# Design review: a nanobody against procollagen-lysine,2-oxoglutarate 5-dioxygenase 3

## The starting design

The starting design was a 120-residue nanobody (VHH) against procollagen-lysine,2-oxoglutarate 5-dioxygenase 3 from a jawed vertebrate, of which the sequence shown may be one domain. Every structure and outcome here reflects a computer model's reading of the interface, not a laboratory measurement. Numbering runs sequentially along each chain rather than following an antibody scheme.

Target: MGRAWHCCQGLSAHCAQDSRLAGGYENVPTVDIHMKQVGYEDQWLQLLRTYVGPMTEKLFPGYHTKTRAVMNFVVRYRPDEQPSLRPHHDSSTFTLNVALNHKGLDYEGGGCRFLRYDCVVSAPRKGWGLLHPGRLTHYHEGLPTTRGTRYIMVSFVDP

Starting design: QVQLQESGGGLVQAGGSLRLSCAASGSTDLILLMGWYRQAPGKQRELVAHSFLDFLTGYADSVKGRFTISRDNAKNTVYLQMNSLKPEDTAVYYCNALQLLPTLRLPQYWGQGTQVTVSS

Predicted structure:
Amino acid sequence: MGRAWHCCQGLSAHCAQDSRLAGGYENVPTVDIHMKQVGYEDQWLQLLRTYVGPMTEKLFPGYHTKTRAVMNFVVRYRPDEQPSLRPHHDSSTFTLNVALNHKGLDYEGGGCRFLRYDCVVSAPRKGWGLLHPGRLTHYHEGLPTTRGTRYIMVSFVDP
Amino acid sequence: QVQLQESGGGLVQAGGSLRLSCAASGSTDLILLMGWYRQAPGKQRELVAHSFLDFLTGYADSVKGRFTISRDNAKNTVYLQMNSLKPEDTAVYYCNALQLLPTLRLPQYWGQGTQVTVSS
């Protein structure tokens, strides 16, 4: 069983109470390469439709998504390049992050902190994913990669 | 820098089964996706099945339930188990891989193809 999903579903219960987070997001520069640039975006969207579409319908009832990912990219993190990401919202309805290499072997550190609730999700094992809402109460930062090189696949999924 | 070698094609009667294998060799670190495409005479090449790492799989609607992709990341090998074969499955089957390089490039690689022929 190499399939694993981690979801911060519990954090969504508080999003209605903080108007400072309503409707905001920003683009944060990353060192990345997009699936569209390499001609694999349609094939990747097929995988998202198969797995993420049903998952979001079950986890977020009444929120119908066609699983249209507007951005699909691989990100590289290194201590001597871009080790982290400053706090931000994503431009997505849902964001999927999938770990592409091995924490503890290929890199140390990483992970995601959701600032409103001070909730830290450690960088998961290779092949595990984090699915979270992109906006509202899910203001977050990418925690520093402190050694080695970390790769993740990121999809910004719209309804 | 990655070479893909398919095997397992051949002639089979309708209703039969075949198992295709594709082994990647060379500089095989971080092959993110491996998969199978097919091209029948007079048709465009189409995705049949693919595997992200070894756990997310996708299939063309025409083969769902009959074909199963599996992947052995330790051997950088992908397999396509084809059951309940139909004459419509006749095509050249090509292995494909998408690799992540340390230079943050995503080259694609293709095998030479293996012929699958399904007779009535």
């Amino acid at each position: 069983m190499g399939r694993a999903w981690h979801c911060c579903q519990g954090l969504s219960a508080h999003c209605a109470q903080d108007s400072r987070l309503a409707g905001g997001y920003e683009n944060v520069p990353t060192v990345d390469i997009h699936m569209k640039q390499v001609g694999y975006e349609d094939q990747w969207l097929q995988l998202l439709r198969t797995y993420v579409g049903p998952m979001t319908e079950k986890l977020f009832p009444g929120y119908h998504t066609k699983t249209r990912a507007v951005m699909n990219f691989v990100v590289r993190y290194r201590p001597d390049e871009q080790p982290s990401l400053r706090p931000h919202h994503d431009s997505s309805t849902f964001t999927l992050n999938v770990a592409l290499n091995h924490k503890g072997l290929d890199y140390e550190g990483g992970g995601c902190r959701f600032l409103r609730y001070d909730c830290v999700v450690s960088a998961p094992r290779k092949g595990w994913g984090l699915l979270h809402p992109g906006r509202l109460t899910h203001y977050h930062e990418g925690l520093p990669t402190t050694r080695g090189t970390r790769y993740i696949m990121v999809s910004f999924v719209d309804p | 820098q990655v070479q893909l070698q398919e095997s397992g094609g051949g002639l089979v009667q309708a209703g039969g089964s075949l198992r295709l294998s594709c082994a990647a060799s060379g500089s095989t670190d971080l092959i993110l996706l491996m998969g199978w495409y097919r091209q029948a005479p007079g048709k465009q090449r189409e995705l049949v099945a693919h595997s992200f790492l070894d756990f997310l799989t996708g299939y063309a609607d025409s083969v769902k339930g009959r074909f199963t992709i599996s992947r052995d990341n330790a051997k950088n090998t992908v397999y396509l188990q084809m059951n309940s074969l139909k004459p419509e499955d006749t095509a050249v089957y090509y292995c494909n891989a998408l690799q992540l390089l340390p230079t943050l490039r995503l080259p694609q690689y293709w095998g030479q193809g293996t012929q699958v022929t399904v007779s009535s």

The binder's CDR2 lay along the target's helical stretch from Tyr40 to Tyr51, with Phe52 against target Trp44, Val98, Leu100 and Met153. CDR3 covered the strands bearing target Ile33, Val74, Arg76 and Tyr151, while CDR1 touched target Tyr40, Leu100 and Tyr151. Each step mutated the working design, the best one so far, and was compared with it.

## The CDR2 and CDR3 contacts

Step 1 combined Leu56 to Tyr, Leu104 to Ser and Leu106 to Ala, and the variant was predicted to bind more loosely. Binder Leu104 had nestled among target Val31, Asp32, Ile33, Arg76 and Tyr151, whereas serine only grazed Ile33 and Arg76. Ala106 kept target Val38 but lost Ile33. Tyr56 traded target Trp5 for Leu47 and a hydrogen bond to the Gly127 backbone. Thinner CDR3 packing was a plausible cause, though no mutation was isolated.

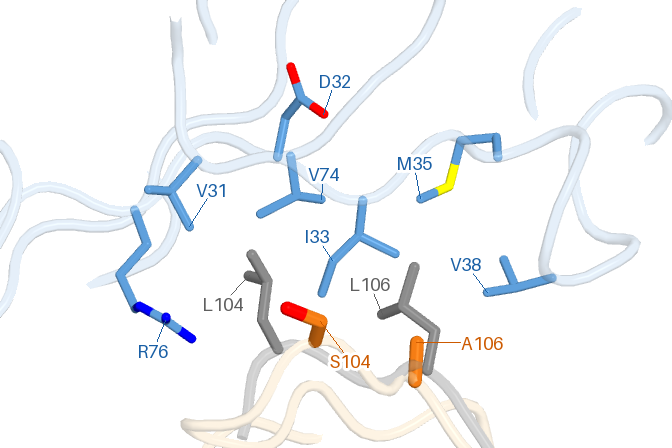
Leu104 to Ser and Leu106 to Ala near target Ile33, Val38 and Arg76, with old side chains gray, new ones orange and target residues blue. Here and below, any dashes link polar atoms that lie close in one sampled model; the discussion ignores those that don't recur across predictions.

Step 2 changed Gly58 to His, and predicted affinity fell sharply. The glycine had only skimmed target Gln46 and Leu47. Histidine hydrogen-bonded to target Gln46 and Thr50, but the bonds from binder His50 to target Tyr40 and from the binder's Tyr59 backbone to target Gln46 disappeared.

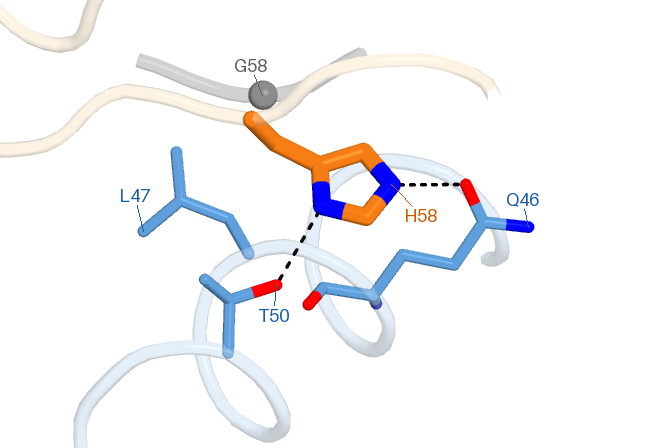
Gly58 to His beside target Gln46, Leu47 and Thr50.

With the binder's Leu100 changed to Ala in step 3, modelled binding was far weaker. The leucine had rested on target Val74 and Tyr151, which a methyl group probably could not span. The variant's placement was too uncertain to interpret.

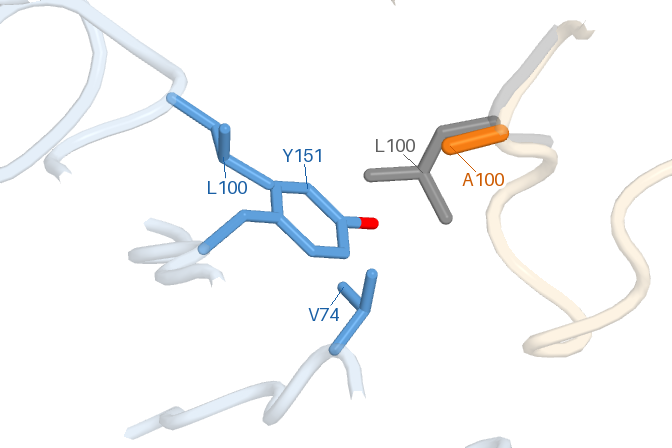
Binder Leu100 to Ala, overlaid on the earlier pose, near target Val74, Leu100 and Tyr151.

Step 4, Gly58 to Ser, loosened the predicted grip. Serine hydrogen-bonded to target Gln46, yet the same His50 and Tyr59 bonds were lost as with histidine. In both variants binder Asn96 and Gln108 picked up target Tyr40, suggesting that a side chain at position 58 shifted how the binder sat, at a cost that grew with its size.

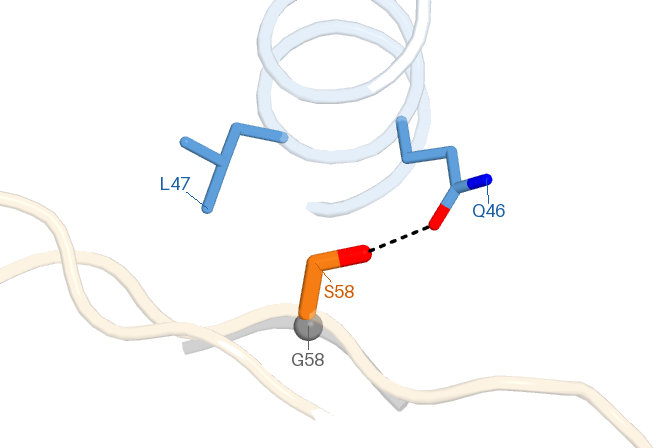
Gly58 to Ser beside target Gln46 and Leu47.

## Around target Tyr40

In step 5, the Leu98 to Glu variant was predicted to bind much more loosely. Binder Leu98 had leaned on target Tyr40, and the variant found no dependable pose. Burying a carboxylate against that ring was probably costly.

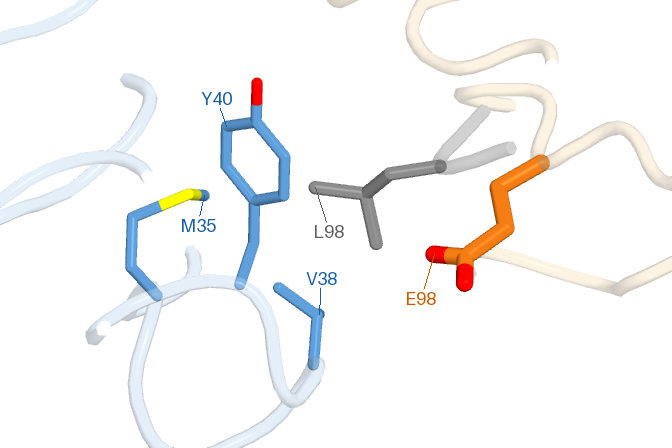
Leu98 to Glu near target Met35, Val38 and Tyr40.

Step 6 changed the binder's Leu33 to Ile, and expected affinity rose. Both side chains packed against target Tyr40, so the contacts did not explain the gain. This variant became the working design.

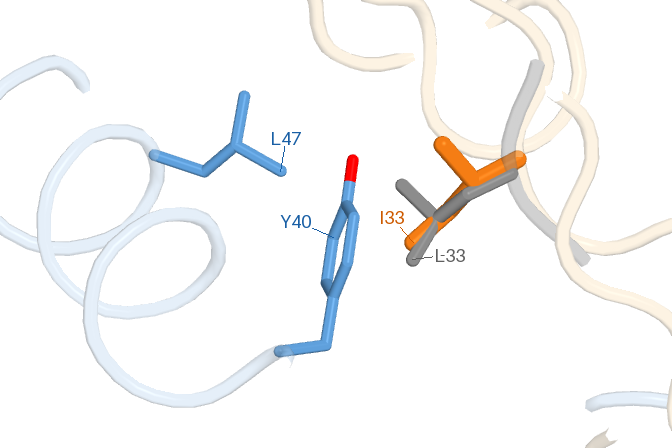
Binder Leu33 to Ile near target Tyr40 and Leu47.

## Toward target Tyr51 and Gly127

With Leu56 to Ile, Thr57 to Asn and Leu106 to His together in step 7, computed binding was far weaker. Binder Leu56 had packed against target Tyr51, Thr57 had hydrogen-bonded to it through backbone and side chain, and Leu106 had covered target Ile33 and Val38. The variant could not be placed reliably, and the loss could not be assigned to any one mutation.

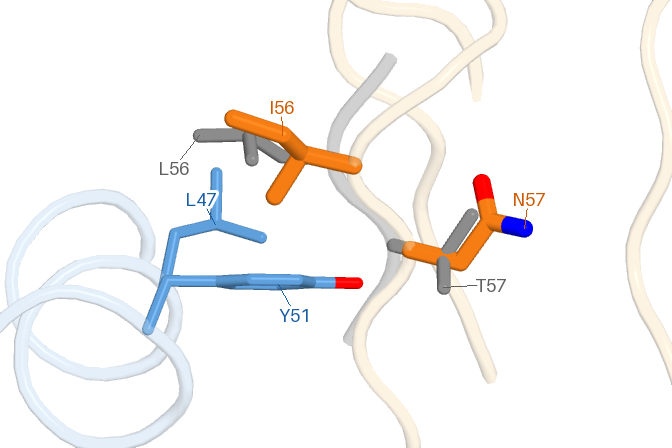
Leu56 to Ile and Thr57 to Asn, overlaid on the earlier pose, near target Leu47 and Tyr51.

Step 8, Phe55 to Trp, neither tightened nor loosened the predicted grip. In the working design, binder Phe55 lay against target Gly2 and Arg3. Tryptophan instead packed on target Gly127 and hydrogen-bonded to its backbone, an apparently even trade that was not kept.

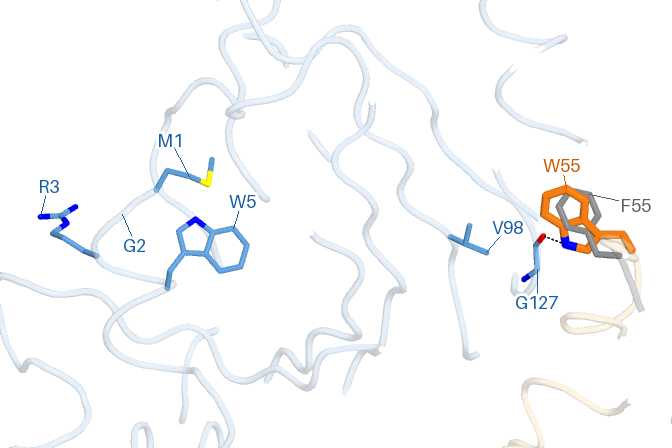
Phe55 to Trp near target Gly2, Arg3, Trp5 and Gly127.

## CDR3 against the target's strands

The Leu104 to Ala variant of step 9 was predicted to bind far more loosely. Alanine held on to target Val31 but gave up Asp32, Ile33, Arg76 and Tyr151. This pocket seemed to need a larger hydrophobic side chain.

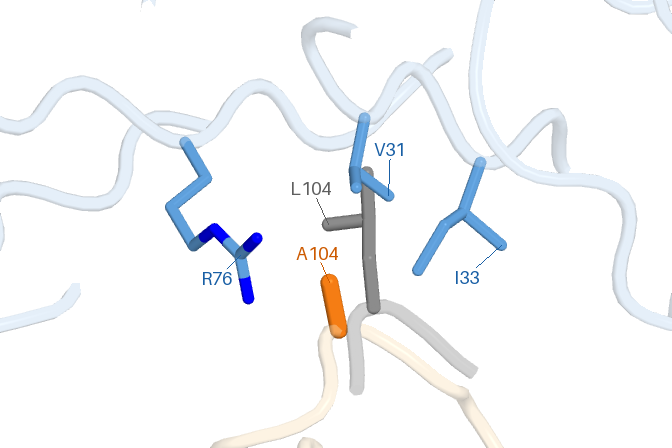
Leu104 to Ala near target Val31, Ile33 and Arg76, with the old binder overlaid on the new pose.

Step 10 changed the binder's Leu100 to Tyr, and expected affinity dropped steeply. No trustworthy pose emerged to show what replaced the packing on target Val74 and Tyr151. Since alanine had also fared badly, the site probably required something near leucine's size and shape.

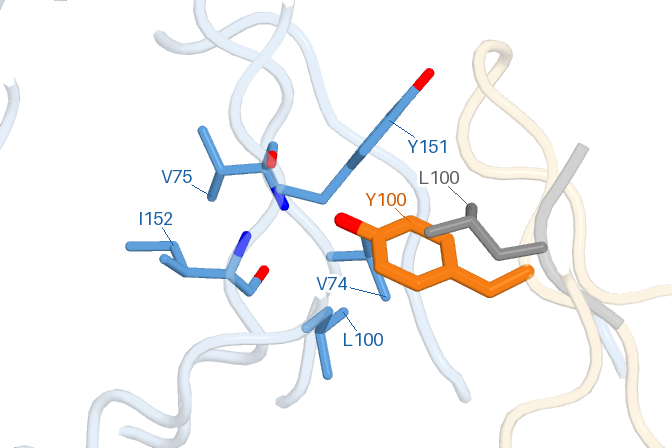
Binder Leu100 to Tyr, overlaid on the earlier pose, near target Val74, Val75 and Tyr151.

With Leu104 to Ile in step 11, modelled binding was about the same. Isoleucine retained all of leucine's partners and also reached target Val74 and Val75. Either isomer apparently filled the pocket, and leucine stayed.

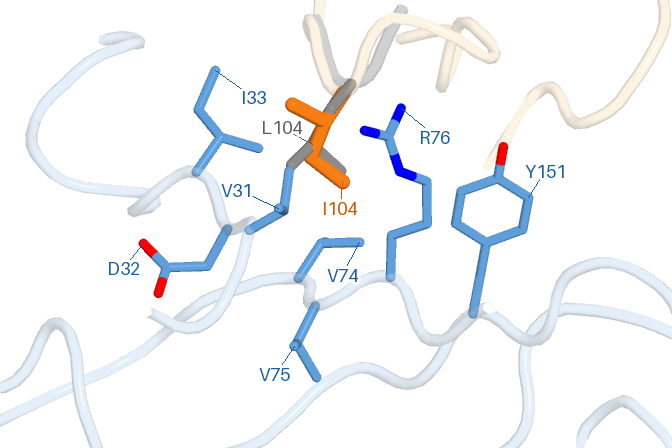
Leu104 to Ile among target Val31, Ile33, Val74, Arg76 and Tyr151.

Step 12, Leu101 to Met, left the predicted grip essentially unchanged. Both side chains only brushed target Tyr151, so there was probably little to gain or lose. Leucine was retained.

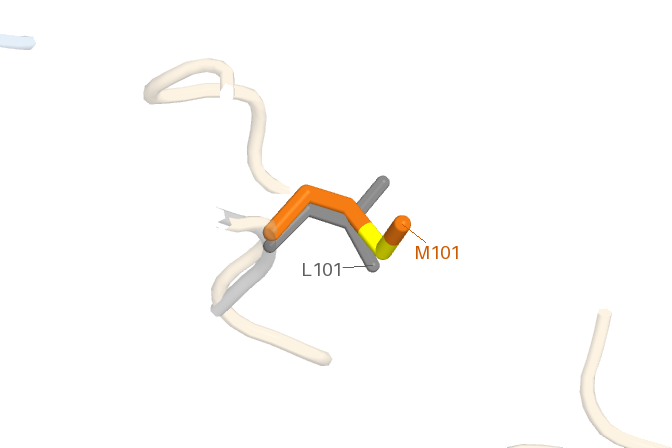
Leu101 to Met, with no target residue close enough to be drawn.

In step 13, the Pro102 to Asn variant was predicted to bind much like the working design. The backbone hydrogen bond to target Arg76 survived, joined by one to target Arg78. Main-chain bonding may explain the tolerance, and proline stayed.

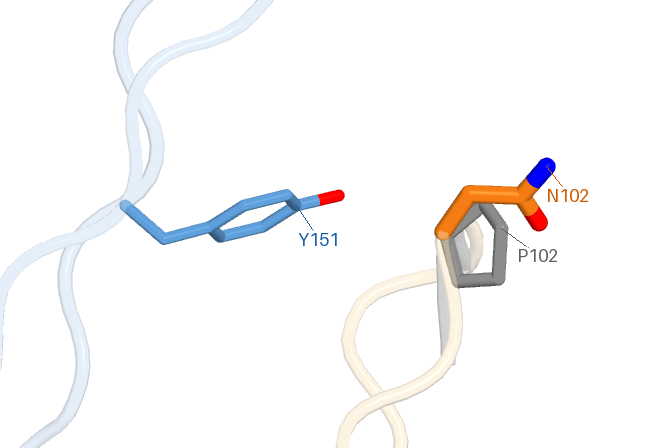
Pro102 to Asn near target Tyr151.

Step 14 changed Leu104 to Tyr, and computed affinity decreased. Tyrosine kept much of the packing and hydrogen-bonded to the backbone of target Val31, Val74 and Arg76, but binder Pro102 lost its bond to target Arg76. The ring may have been too bulky for the loop to stay seated.

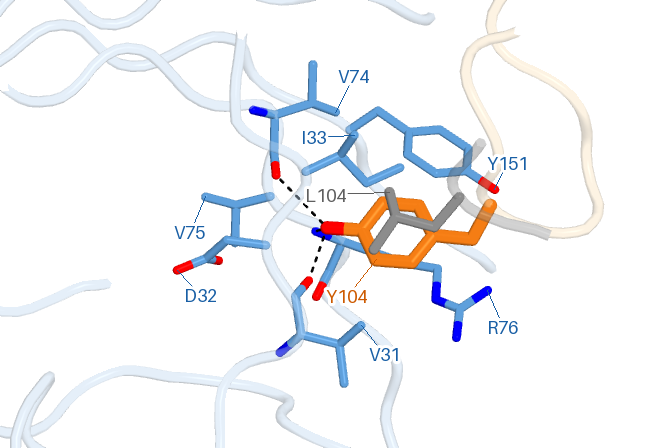
Leu104 to Tyr among target Val31, Val74, Arg76 and Tyr151.

With Leu104 to Asp in step 15, predicted binding was far weaker. Aspartate formed a salt bridge with target Arg76, but leucine's packing vanished, as did the contacts of binder Phe52 with target Leu100 and binder Leu98 with target Tyr40. An ion pair seemed a poor substitute for a filled pocket.

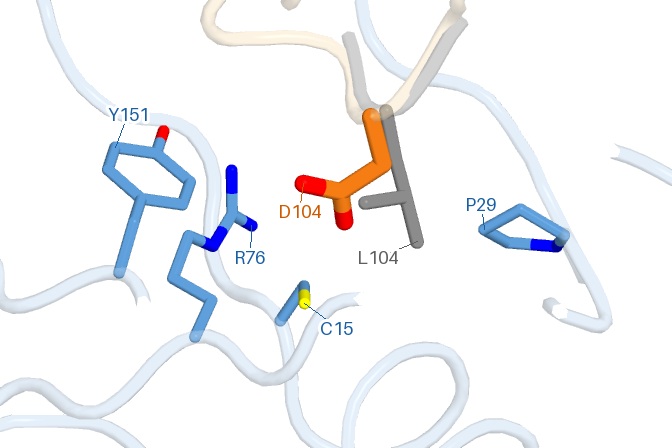
Leu104 to Asp near target Pro29, Arg76 and Tyr151, with the old binder overlaid on the new pose.

## The CDR2 tip and the patch around target Val38

Step 16, Phe55 to Val, tightened the modelled grip. Valine left target Gly2 and Arg3 and settled against Gly127. Tryptophan had reached Gly127 without benefit, so that contact alone was no explanation; a compact side chain may simply have suited the loop. This variant became the working design.

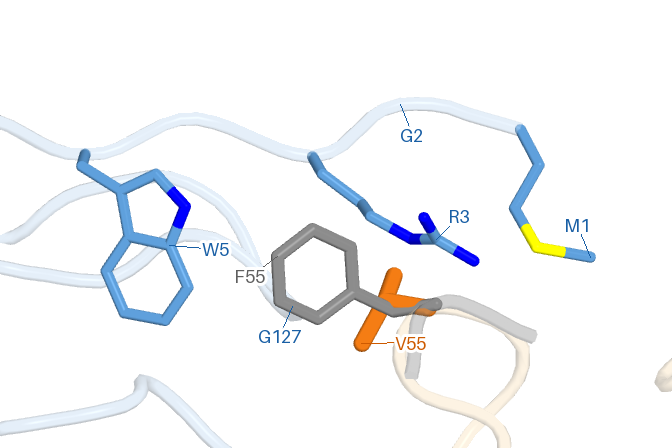
Phe55 to Val near target Gly2, Arg3, Trp5 and Gly127.

Step 17 combined Leu32 to Ile, Leu98 to Tyr and Leu106 to Phe, and the variant was predicted to bind more tightly. Binder Ile32 still touched target Leu100, and Tyr98 added target Val38 to its contact with Tyr40. Phe106 kept target Val38 and exchanged Ile33 for Met35 and Val74. Elsewhere, binder Leu56 gained target Trp44 and Leu47, while Gln108 lost its bond to the target's Val38 backbone. The rings plausibly covered this hydrophobic patch more fully, but the credit belonged to the set, which was carried forward whole.

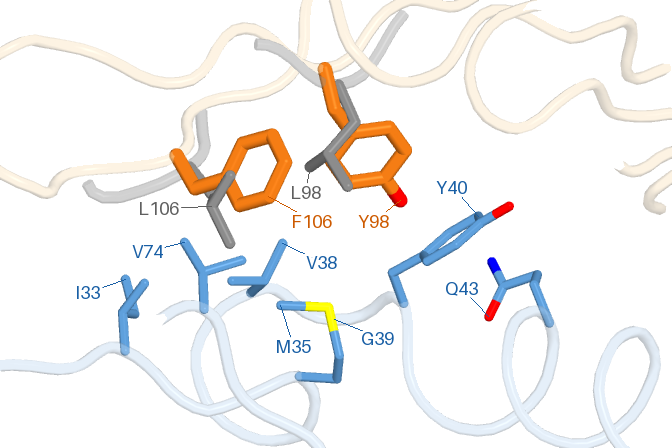
Leu106 to Phe and Leu98 to Tyr near target Met35, Val38, Tyr40 and Val74.

## What the target wants

The best design overall carried Leu32 to Ile, Leu33 to Ile, Phe55 to Val, Leu98 to Tyr and Leu106 to Phe. It was predicted to bind far better than the start, with a confidently modelled interface.

Final design: QVQLQESGGGLVQAGGSLRLSCAASGSTDLIIIMGWYRQAPGKQRELVAHSFLDVLTGYADSVKGRFTISRDNAKNTVYLQMNSLKPEDTAVYYCNAYQLLPTLRFPQYWGQGTQVTVSS

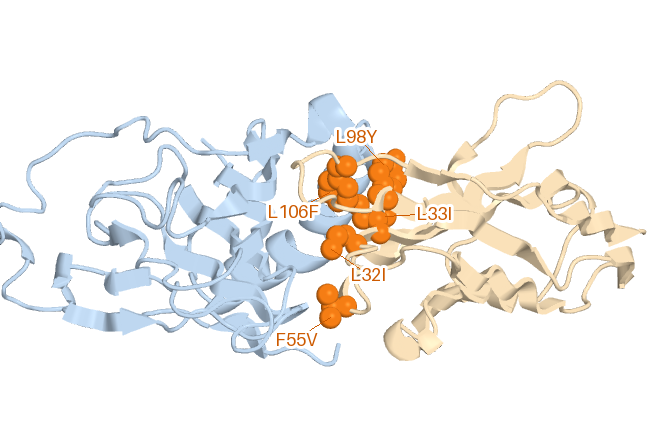
The final complex, target pale blue and binder pale orange, with side chains that differ from the start as orange spheres.

The predictions favored well-fitted hydrophobic packing. On the strands, that meant leucine at binder position 100 against target Val74 and Tyr151, and leucine or isoleucine at binder 104 among target Val31, Ile33 and Arg76. Around target Met35, Val38 and Tyr40, they favored isoleucine at binder 33 and, as a set with Ile32, aromatics at binder 98 and 106.

Along the helix, the favored designs kept binder Gly58, the packing of Phe52 and Leu56, and the hydrogen bonds of His50, Thr57 and Tyr59, though only the glycine was varied alone. Valine was preferred at binder 55, while 101 and 102 each tolerated the substitution tried.

The predictions argued against a side chain at binder 58, acidic residues at 98 or 104, and alanine or tyrosine at 100 or 104. New hydrogen bonds or a salt bridge did not make up for disturbing the existing fit.